Q: The target is a DUF4440 domain-containing protein from Nocardia: MFSHDDSAVRAFILRYDANMKAGDFAALPSYFDDQLLVVTPNTARCVGRAEFLAAAEKRAGAMAWAVPRTEFAEQTVTDFGGQYWMVAARWTLSLSRSGETLDLRSDLLVRRADDGLRICAYLTRQDIGEYERATAAP

The starting binder is this nanobody: EVQLVESGGGVVQPGRSLRLSCAASGFNNKNFASHWVRQAPGKGLEWIGNIMASGHQWYNPSLKSLVTISRDDSTNTLYLQMNSLRAEDTAIYYCARGDFFEWEFEYWGKGTLVTVSS

Co-folded model of the target and the binder:
Amino acid sequence: MFSHDDSAVRAFILRYDANMKAGDFAALPSYFDDQLLVVTPNTARCVGRAEFLAAAEKRAGAMAWAVPRTEFAEQTVTDFGGQYWMVAARWTLSLSRSGETLDLRSDLLVRRADDGLRICAYLTRQDIGEYERATAAP
Amino acid sequence: EVQLVESGGGVVQPGRSLRLSCAASGFNNKNFASHWVRQAPGKGLEWIGNIMASGHQWYNPSLKSLVTISRDDSTNTLYLQMNSLRAEDTAIYYCARGDFFEWEFEYWGKGTLVTVSS
């Protein structure tokens, strides 16, 4: 029913996406809690923000060989009472070198903090290892 | 304002080494991913490699044994070391900041020409 808080959450995720796309690594920590739950098809672990972002940076660096292109496709926001929102987000990743396209789907749990919004859980349907194998240089 | 300026190009004999520089201003390059790319005459852009904010480096597999990227944070300068230069390394060399898409680096230098010739 409410577009106001949902709009702020959508804007927050779009800013996060823009900073990732721009490679602005100094801006990324502000989007996350100190620790977050990371769920993949094979694992669920609580990890530190620094470890999470270091892994993401390595994937981004390795992916450059594959000549990637991402397009943000859509997001759906579910409000859990004004303190937490689940954001179902979808990207298309095209790898021009191989001609391969990946459909990346993640659910992001966003919480209200004193000074803004924070991602506190990151659930991905893509096996991160499979993704890394598909995008790595030989 | 964000600027990238490449230098160090010139004519060099085959088999020699050359180091290119990229001076960054308007931002701290240690906070961003930086890339080297080149364009040989009549060819498309070829990605050489990158250095991430963390210092991790990735390279084009066909050039990996011939090139090294480094960064000096105190001078805000990116370097490309090229060894065992060949005629096919003749190209304009650019540094770039930004994302990893084929055509989507937001900031580019003007390039520096390297000619490998006997």
């Amino acid at each position: 029913m409410f577009s106001h808080d949902d709009s702020a959450v959508r804007a927050f995720i779009l800013r996060y996406d823009a900073n990732m796309k721009a490679g602005d690594f100094a801006a990324l920590p502000s989007y996350f809690d100190d620790q977050l739950l990371v769920v993949t098809p094979n694992t669920a672990r609580c990890v530190g923000r620094a470890e999470f972002l270091a892994a993401a940076e390595k994937r981004a660096g390795a992916m450059a060989w594959a000549v990637p292109r991402t397009e943000f496709a859509e997001q759906t926001v579910t409000d859990f009472g004004g303190q937490y929102w689940m954001v179902a987000a979808r990207w298309t990743l095209s790898l021009s070198r191989s001609g391969e396209t990946l459909d990346l789907r993640s659910d992001l749990l966003v919480r209200r903090a004193d000074d803004g919004l924070r991602i506190c859980a990151y659930l991905t349907r893509q096996d991160i290892g499979e993704y890394e194998r598909a995008t790595a240089a030989p | 304002e964000v600027q990238l300026v490449e230098s160090g190009g010139g004519v060099v004999q085959p088999g020699r080494s050359l180091r290119l520089s990229c001076a960054a201003s308007g931002f701290n390059n240690k906070n961003f991913a930086s890339h080297w790319v080149r364009q040989a005459p009549g060819k498309g852009l070829e990605w050489i490699g990158n250095i991430m904010a963390s210092g991790h480096q990735w390279y084009n597999p066909s050039l990996k044994s011939l090139v090294t990227i480094s960064r000096d944070d105190s001078t805000n300068t990116l370097y490309l070391q090229m060894n065992s230069l060949r005629a096919e390394d003749t190209a304009i060399y650019y540094c770039a900041r930004g994302d990893f898409f084929e055509w989507e680096f937001e900031y580019w230098g003007k390039g520096t020409l390297v000619t490998v010739s006997s």

Where do they meet?

A: On a largely helical surface, around target residues K21 to A26 and E57 to T70. The binder's CDR1 lies against the first stretch, CDR2 covers target F25 and the helix around E57, and framework residues meet target A64 and W65. CDR3 reaches both stretches. Numbering is sequential along each chain, with no antibody scheme. All structures and binding effects here are computed, not measured.

Q: What does M52Y do in the binder's CDR2?

A: It gives a predicted loss. M52 nestles among target F25, E57, A60 and G61, whereas the tyrosine variant cannot be placed reliably. A rigid ring may be too bulky there.

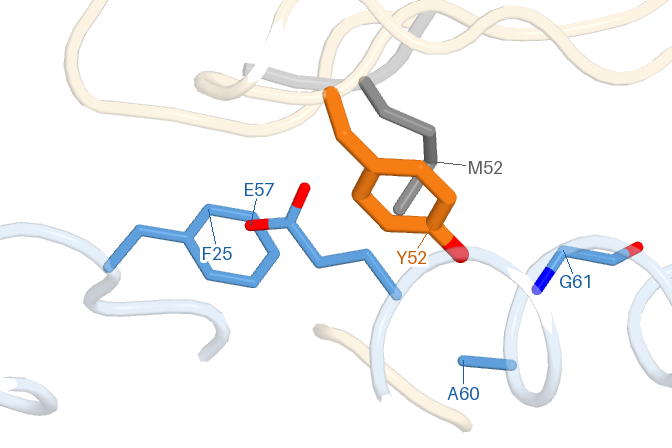
M52Y, with the old side chain gray, the new one orange, and target F25, E57, A60 and G61 blue. The close-ups each come from a single predicted structure, whose polar contacts are dashed; the text counts only contacts that most of the models share.

Q: And G98I, in CDR3?

A: It ranks lower. G98 only grazes target A22, and the variant has no dependable binding geometry. Glycine's small size or backbone freedom may matter to the loop.

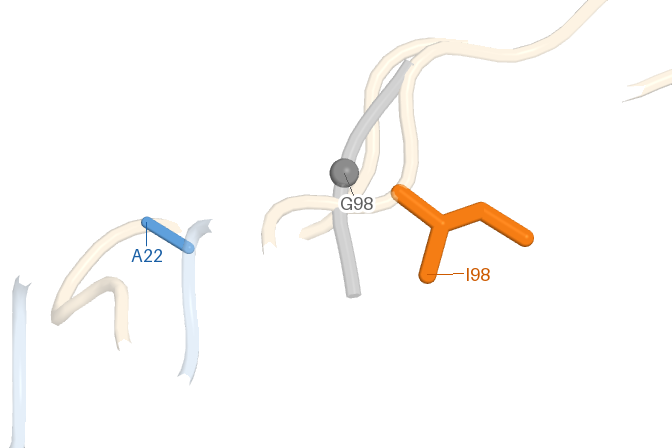
G98I near target A22, with the variant laid onto the earlier design's pose.

Q: How does N31E fare in CDR1?

A: It comes out behind in the prediction. N31 rests against target A26 and forms a backbone-to-backbone hydrogen bond with F25. Glutamate could in principle keep that bond, but the variant's placement is uncertain, leaving the cause open.

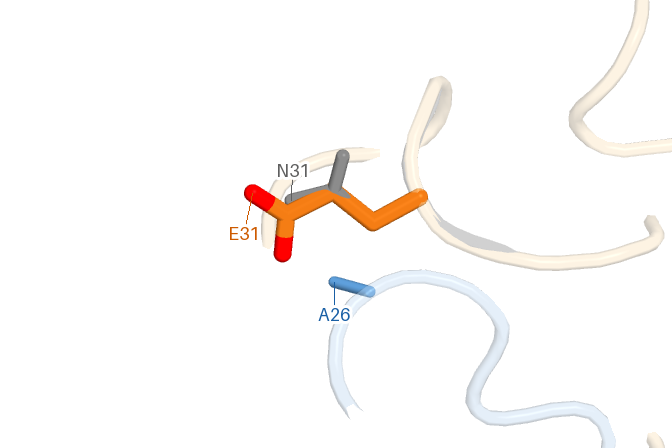
N31E near target A26, with the variant laid onto the earlier design's pose.

Q: What about M52L in CDR2?

A: That is a poorer predicted binder, with no trustworthy pose. Leucine is also hydrophobic, but its branched shape may not follow the surface between target F25 and G61 as methionine does.

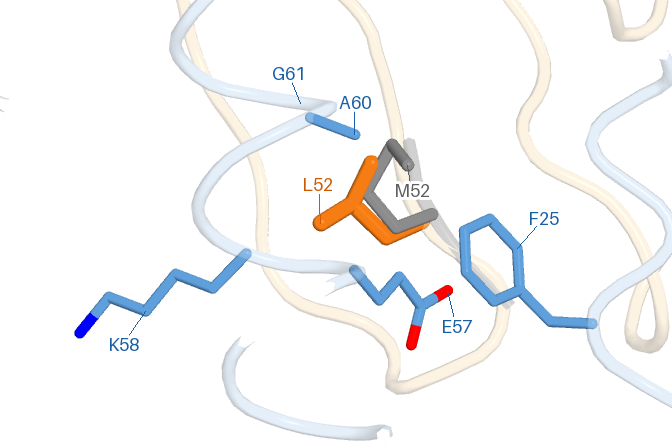
M52L beside target F25, E57, K58, A60 and G61.

Q: And S54R, in the same loop?

A: A predicted loss. S54 hydrogen-bonds to target E57 through both backbone and hydroxyl. Arginine offers a complementary charge, yet no clear pose emerges, which suggests that a short hydrogen-bond donor fits better.

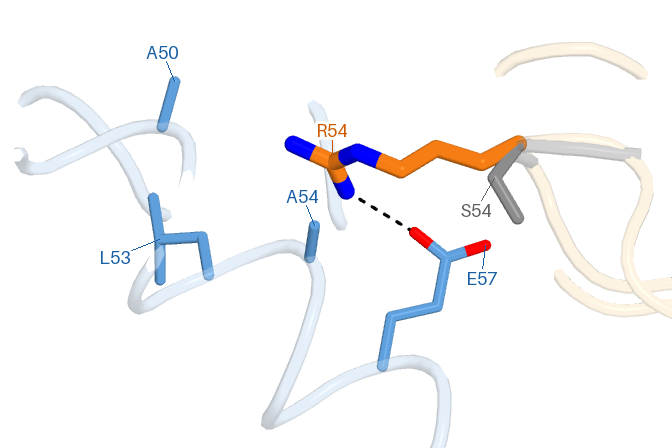
S54R beside target A50, L53, A54 and E57.

Q: What happens with F32V in CDR1?

A: The variant ranks lower, so the start remains the current lead. F32 leans on target D24. Valine may be too short to do so, though its complex is too uncertain to tell.

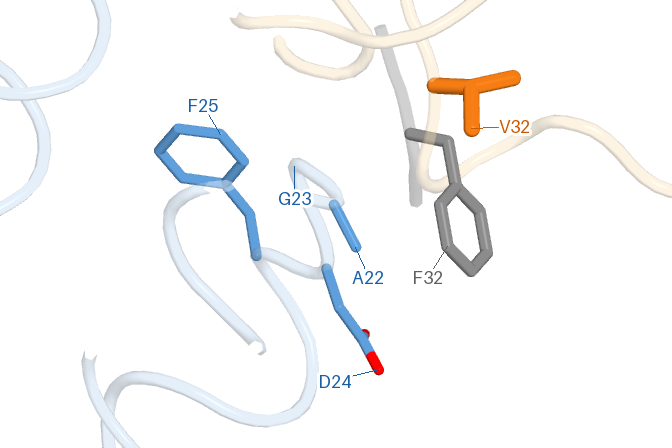
F32V beside target A22, G23, D24 and F25.

Q: What does E102S do in CDR3?

A: It brings a large predicted gain and becomes the current lead. E102 only brushes target P68, and serine just skims P68 and R69, so direct contacts don't explain the result. Shedding a long, charged side chain may help the loop settle.

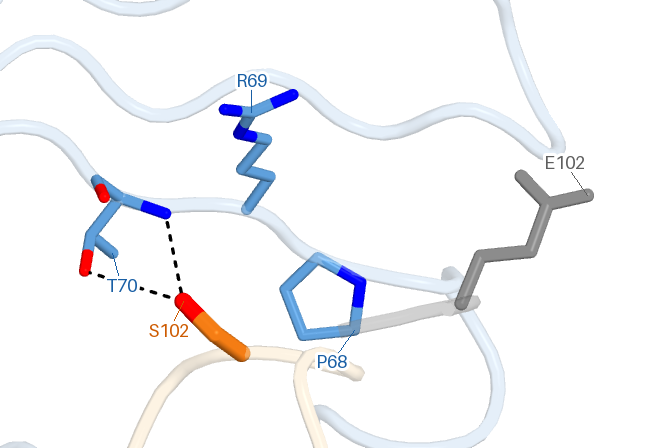
E102S near target P68, R69 and T70, with the old binder laid onto the new pose.

Q: With S102 in place, how does D99A fare in that loop?

A: It comes out ahead in the prediction and is kept. Aspartate and alanine both touch target K21, and the aspartate shows no salt bridge, so its charge may be a burden. Nearby, binder F100 trades target A60 for L28, and binder F101 trades target T70 for R59, a shift that could also contribute.

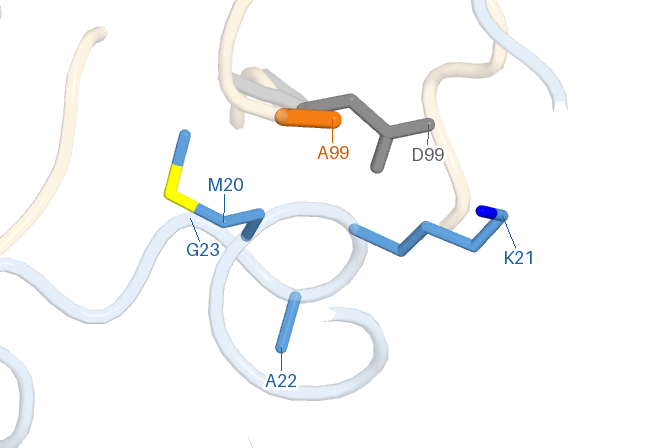
D99A beside target M20, K21, A22 and G23.

Q: And S54D, back in CDR2?

A: It ranks far lower than the current lead. The backbone hydrogen bond to target E57 survives, but the hydroxyl's bond is gone and a negative charge now sits against that glutamate. Repulsion probably adds to the cost of losing serine, although CDR3 contacts also shift.

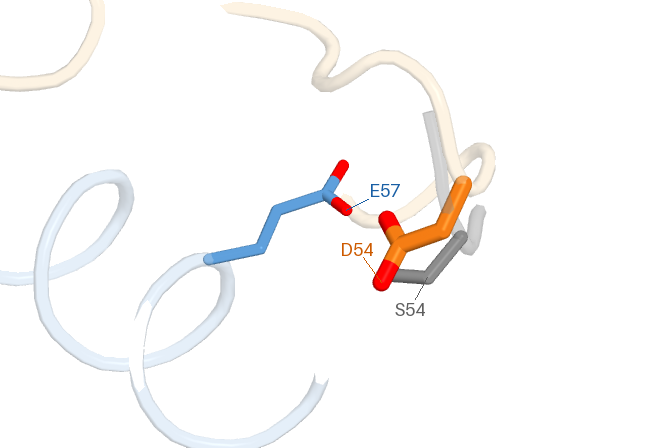
S54D beside target E57.

Q: What comes of G98Y in CDR3?

A: A poorer predicted binder. Glycine lies at the edge of contact with target A22 and G23, and tyrosine hardly reaches A22 and A64. However, binder F100 loses target L28 and moves its backbone hydrogen bond from target M20 to K21. As with isoleucine, added bulk may disturb the loop.

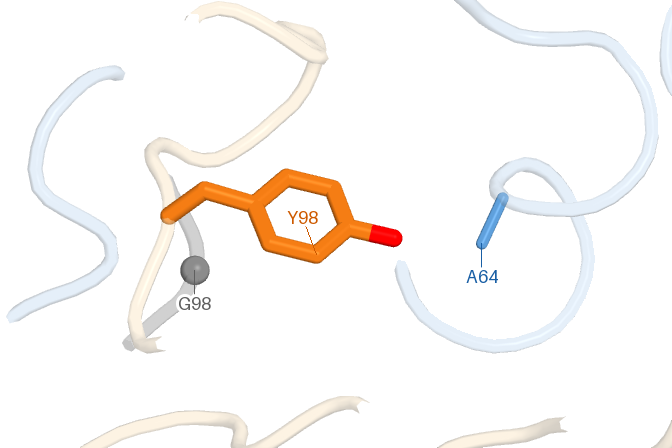
G98Y near target A64.

Q: How does F32V do now that the current lead carries D99A/E102S?

A: It comes out behind in the prediction here too. The phenyl ring covers target G23 and D24, while valine makes only glancing contact with G23 and F25. Binder A33 picks up target F25, but that apparently cannot make up for the ring.

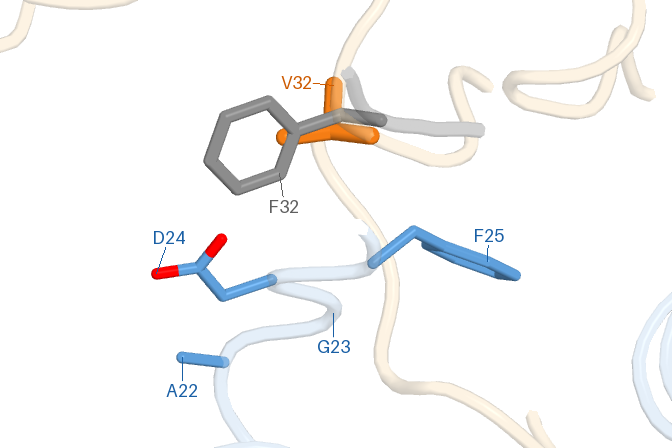
F32V near target A22, G23, D24 and F25.

Q: And M52L on this background?

A: Again a predicted loss. Leucine keeps methionine's contacts with target E57 and G61 but loses F25 and A60. Together with the tyrosine trial, this suggests a need for a long, flexible, unbranched side chain.

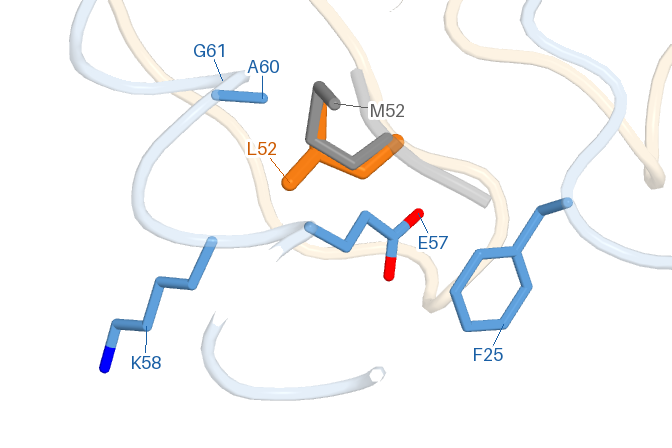
M52L near target F25, E57, K58, A60 and G61.

Q: What does F101M do in CDR3?

A: It ranks about level, and the current lead keeps F101. The ring contacts target M20, R59, A60 and M63, while methionine retains A60 and M63 and reaches L93. This largely nonpolar patch seems to accept either hydrophobic shape.

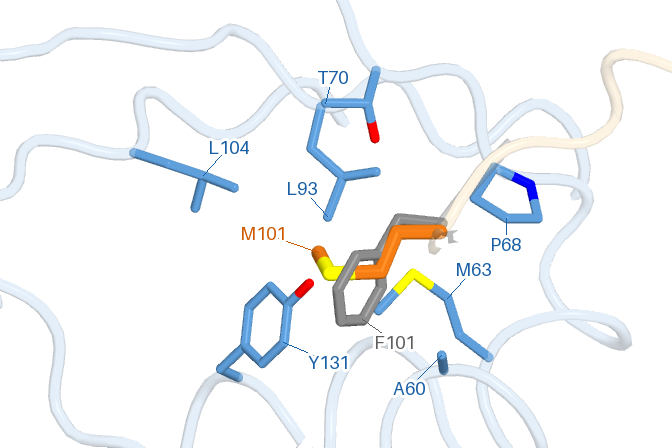
F101M among target residues including A60, M63 and L93.

Q: And E104D, further along CDR3?

A: The prediction is essentially unchanged, so E104 stays. Glutamate forms a salt bridge with target R69 but also lies near the negative E71. The shorter aspartate gives up both and only grazes target K21. The attraction and repulsion may cancel, or neither may matter much.

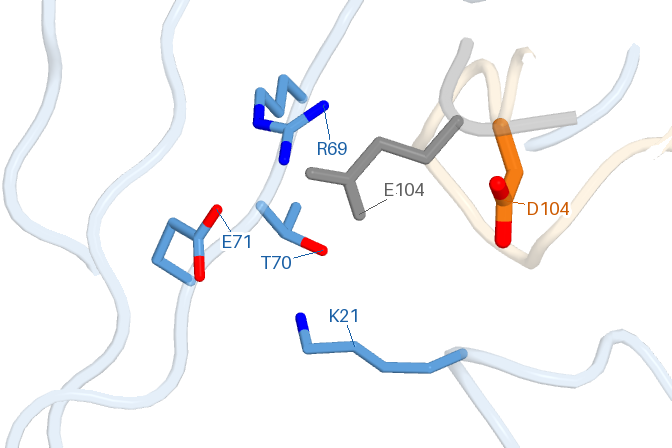
E104D near target K21, R69, T70 and E71.

Q: What about A53P in CDR2?

A: It is a better predicted binder and becomes the current lead. Alanine touches target F25 and makes a backbone hydrogen bond to E57. Proline, lacking an amide hydrogen, loses that bond but lies against both residues. The added contact or a stiffer loop may outweigh the loss. Binder F101 also lets go of target R59.

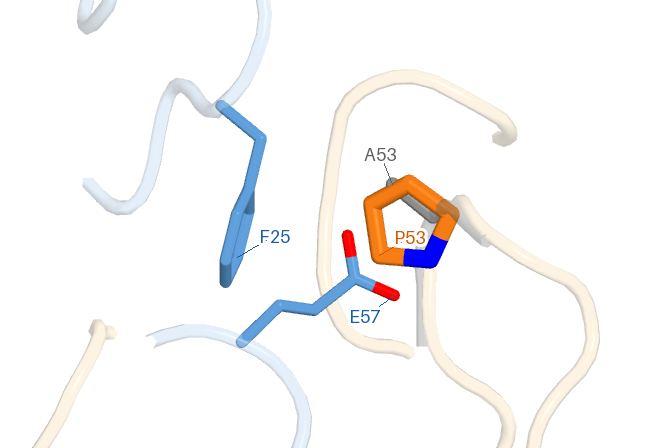
A53P beside target F25 and E57.

Q: Which design ranks highest overall?

A: The one carrying A53P/D99A/E102S, a far better predicted binder than the start, with a confidently modelled interface: EVQLVESGGGVVQPGRSLRLSCAASGFNNKNFASHWVRQAPGKGLEWIGNIMPSGHQWYNPSLKSLVTISRDDSTNTLYLQMNSLRAEDTAIYYCARGAFFSWEFEYWGKGTLVTVSS

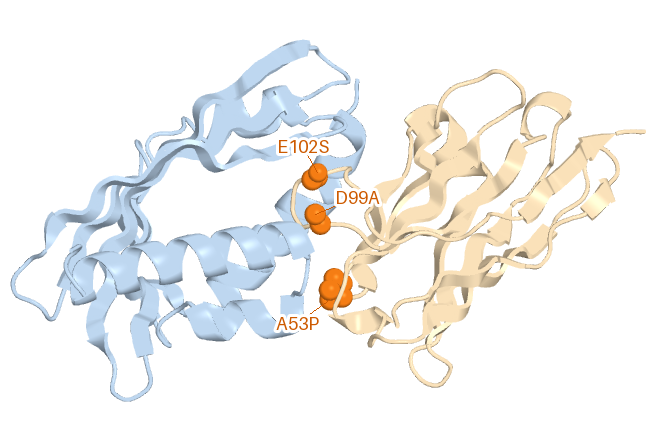
The final complex, with the target pale blue, the binder pale orange and the side chains of A53P/D99A/E102S as orange spheres.

Q: So what does this target want from a binder?

A: The predictions favor close hydrophobic contact around target F25 and A60, supported by hydrogen bonds. In the binder's CDR2, that means flexible methionine at 52, proline at 53 and a small hydroxyl at 54 facing target E57. In CDR1, they favor the F32 ring over target G23 and D24, and N31, whose backbone pairs with target F25.

In CDR3, binder F100 covers target M20, F25 and L28, while position 101 takes either phenylalanine or methionine. Binder W103 hydrogen-bonds to the backbone of target A64 and P68. Elsewhere, binder W47 and W58 line the target helix from K58 to W65, though no replacement tests these tryptophans or F100.

The predictions also favor small, uncharged residues at binder positions 99 and 102, and accept either acid at 104. They argue against bulk at 98, leucine or tyrosine at 52, valine at 32, glutamate at 31, arginine at 54 and, most strongly, a negative charge at 54 beside target E57.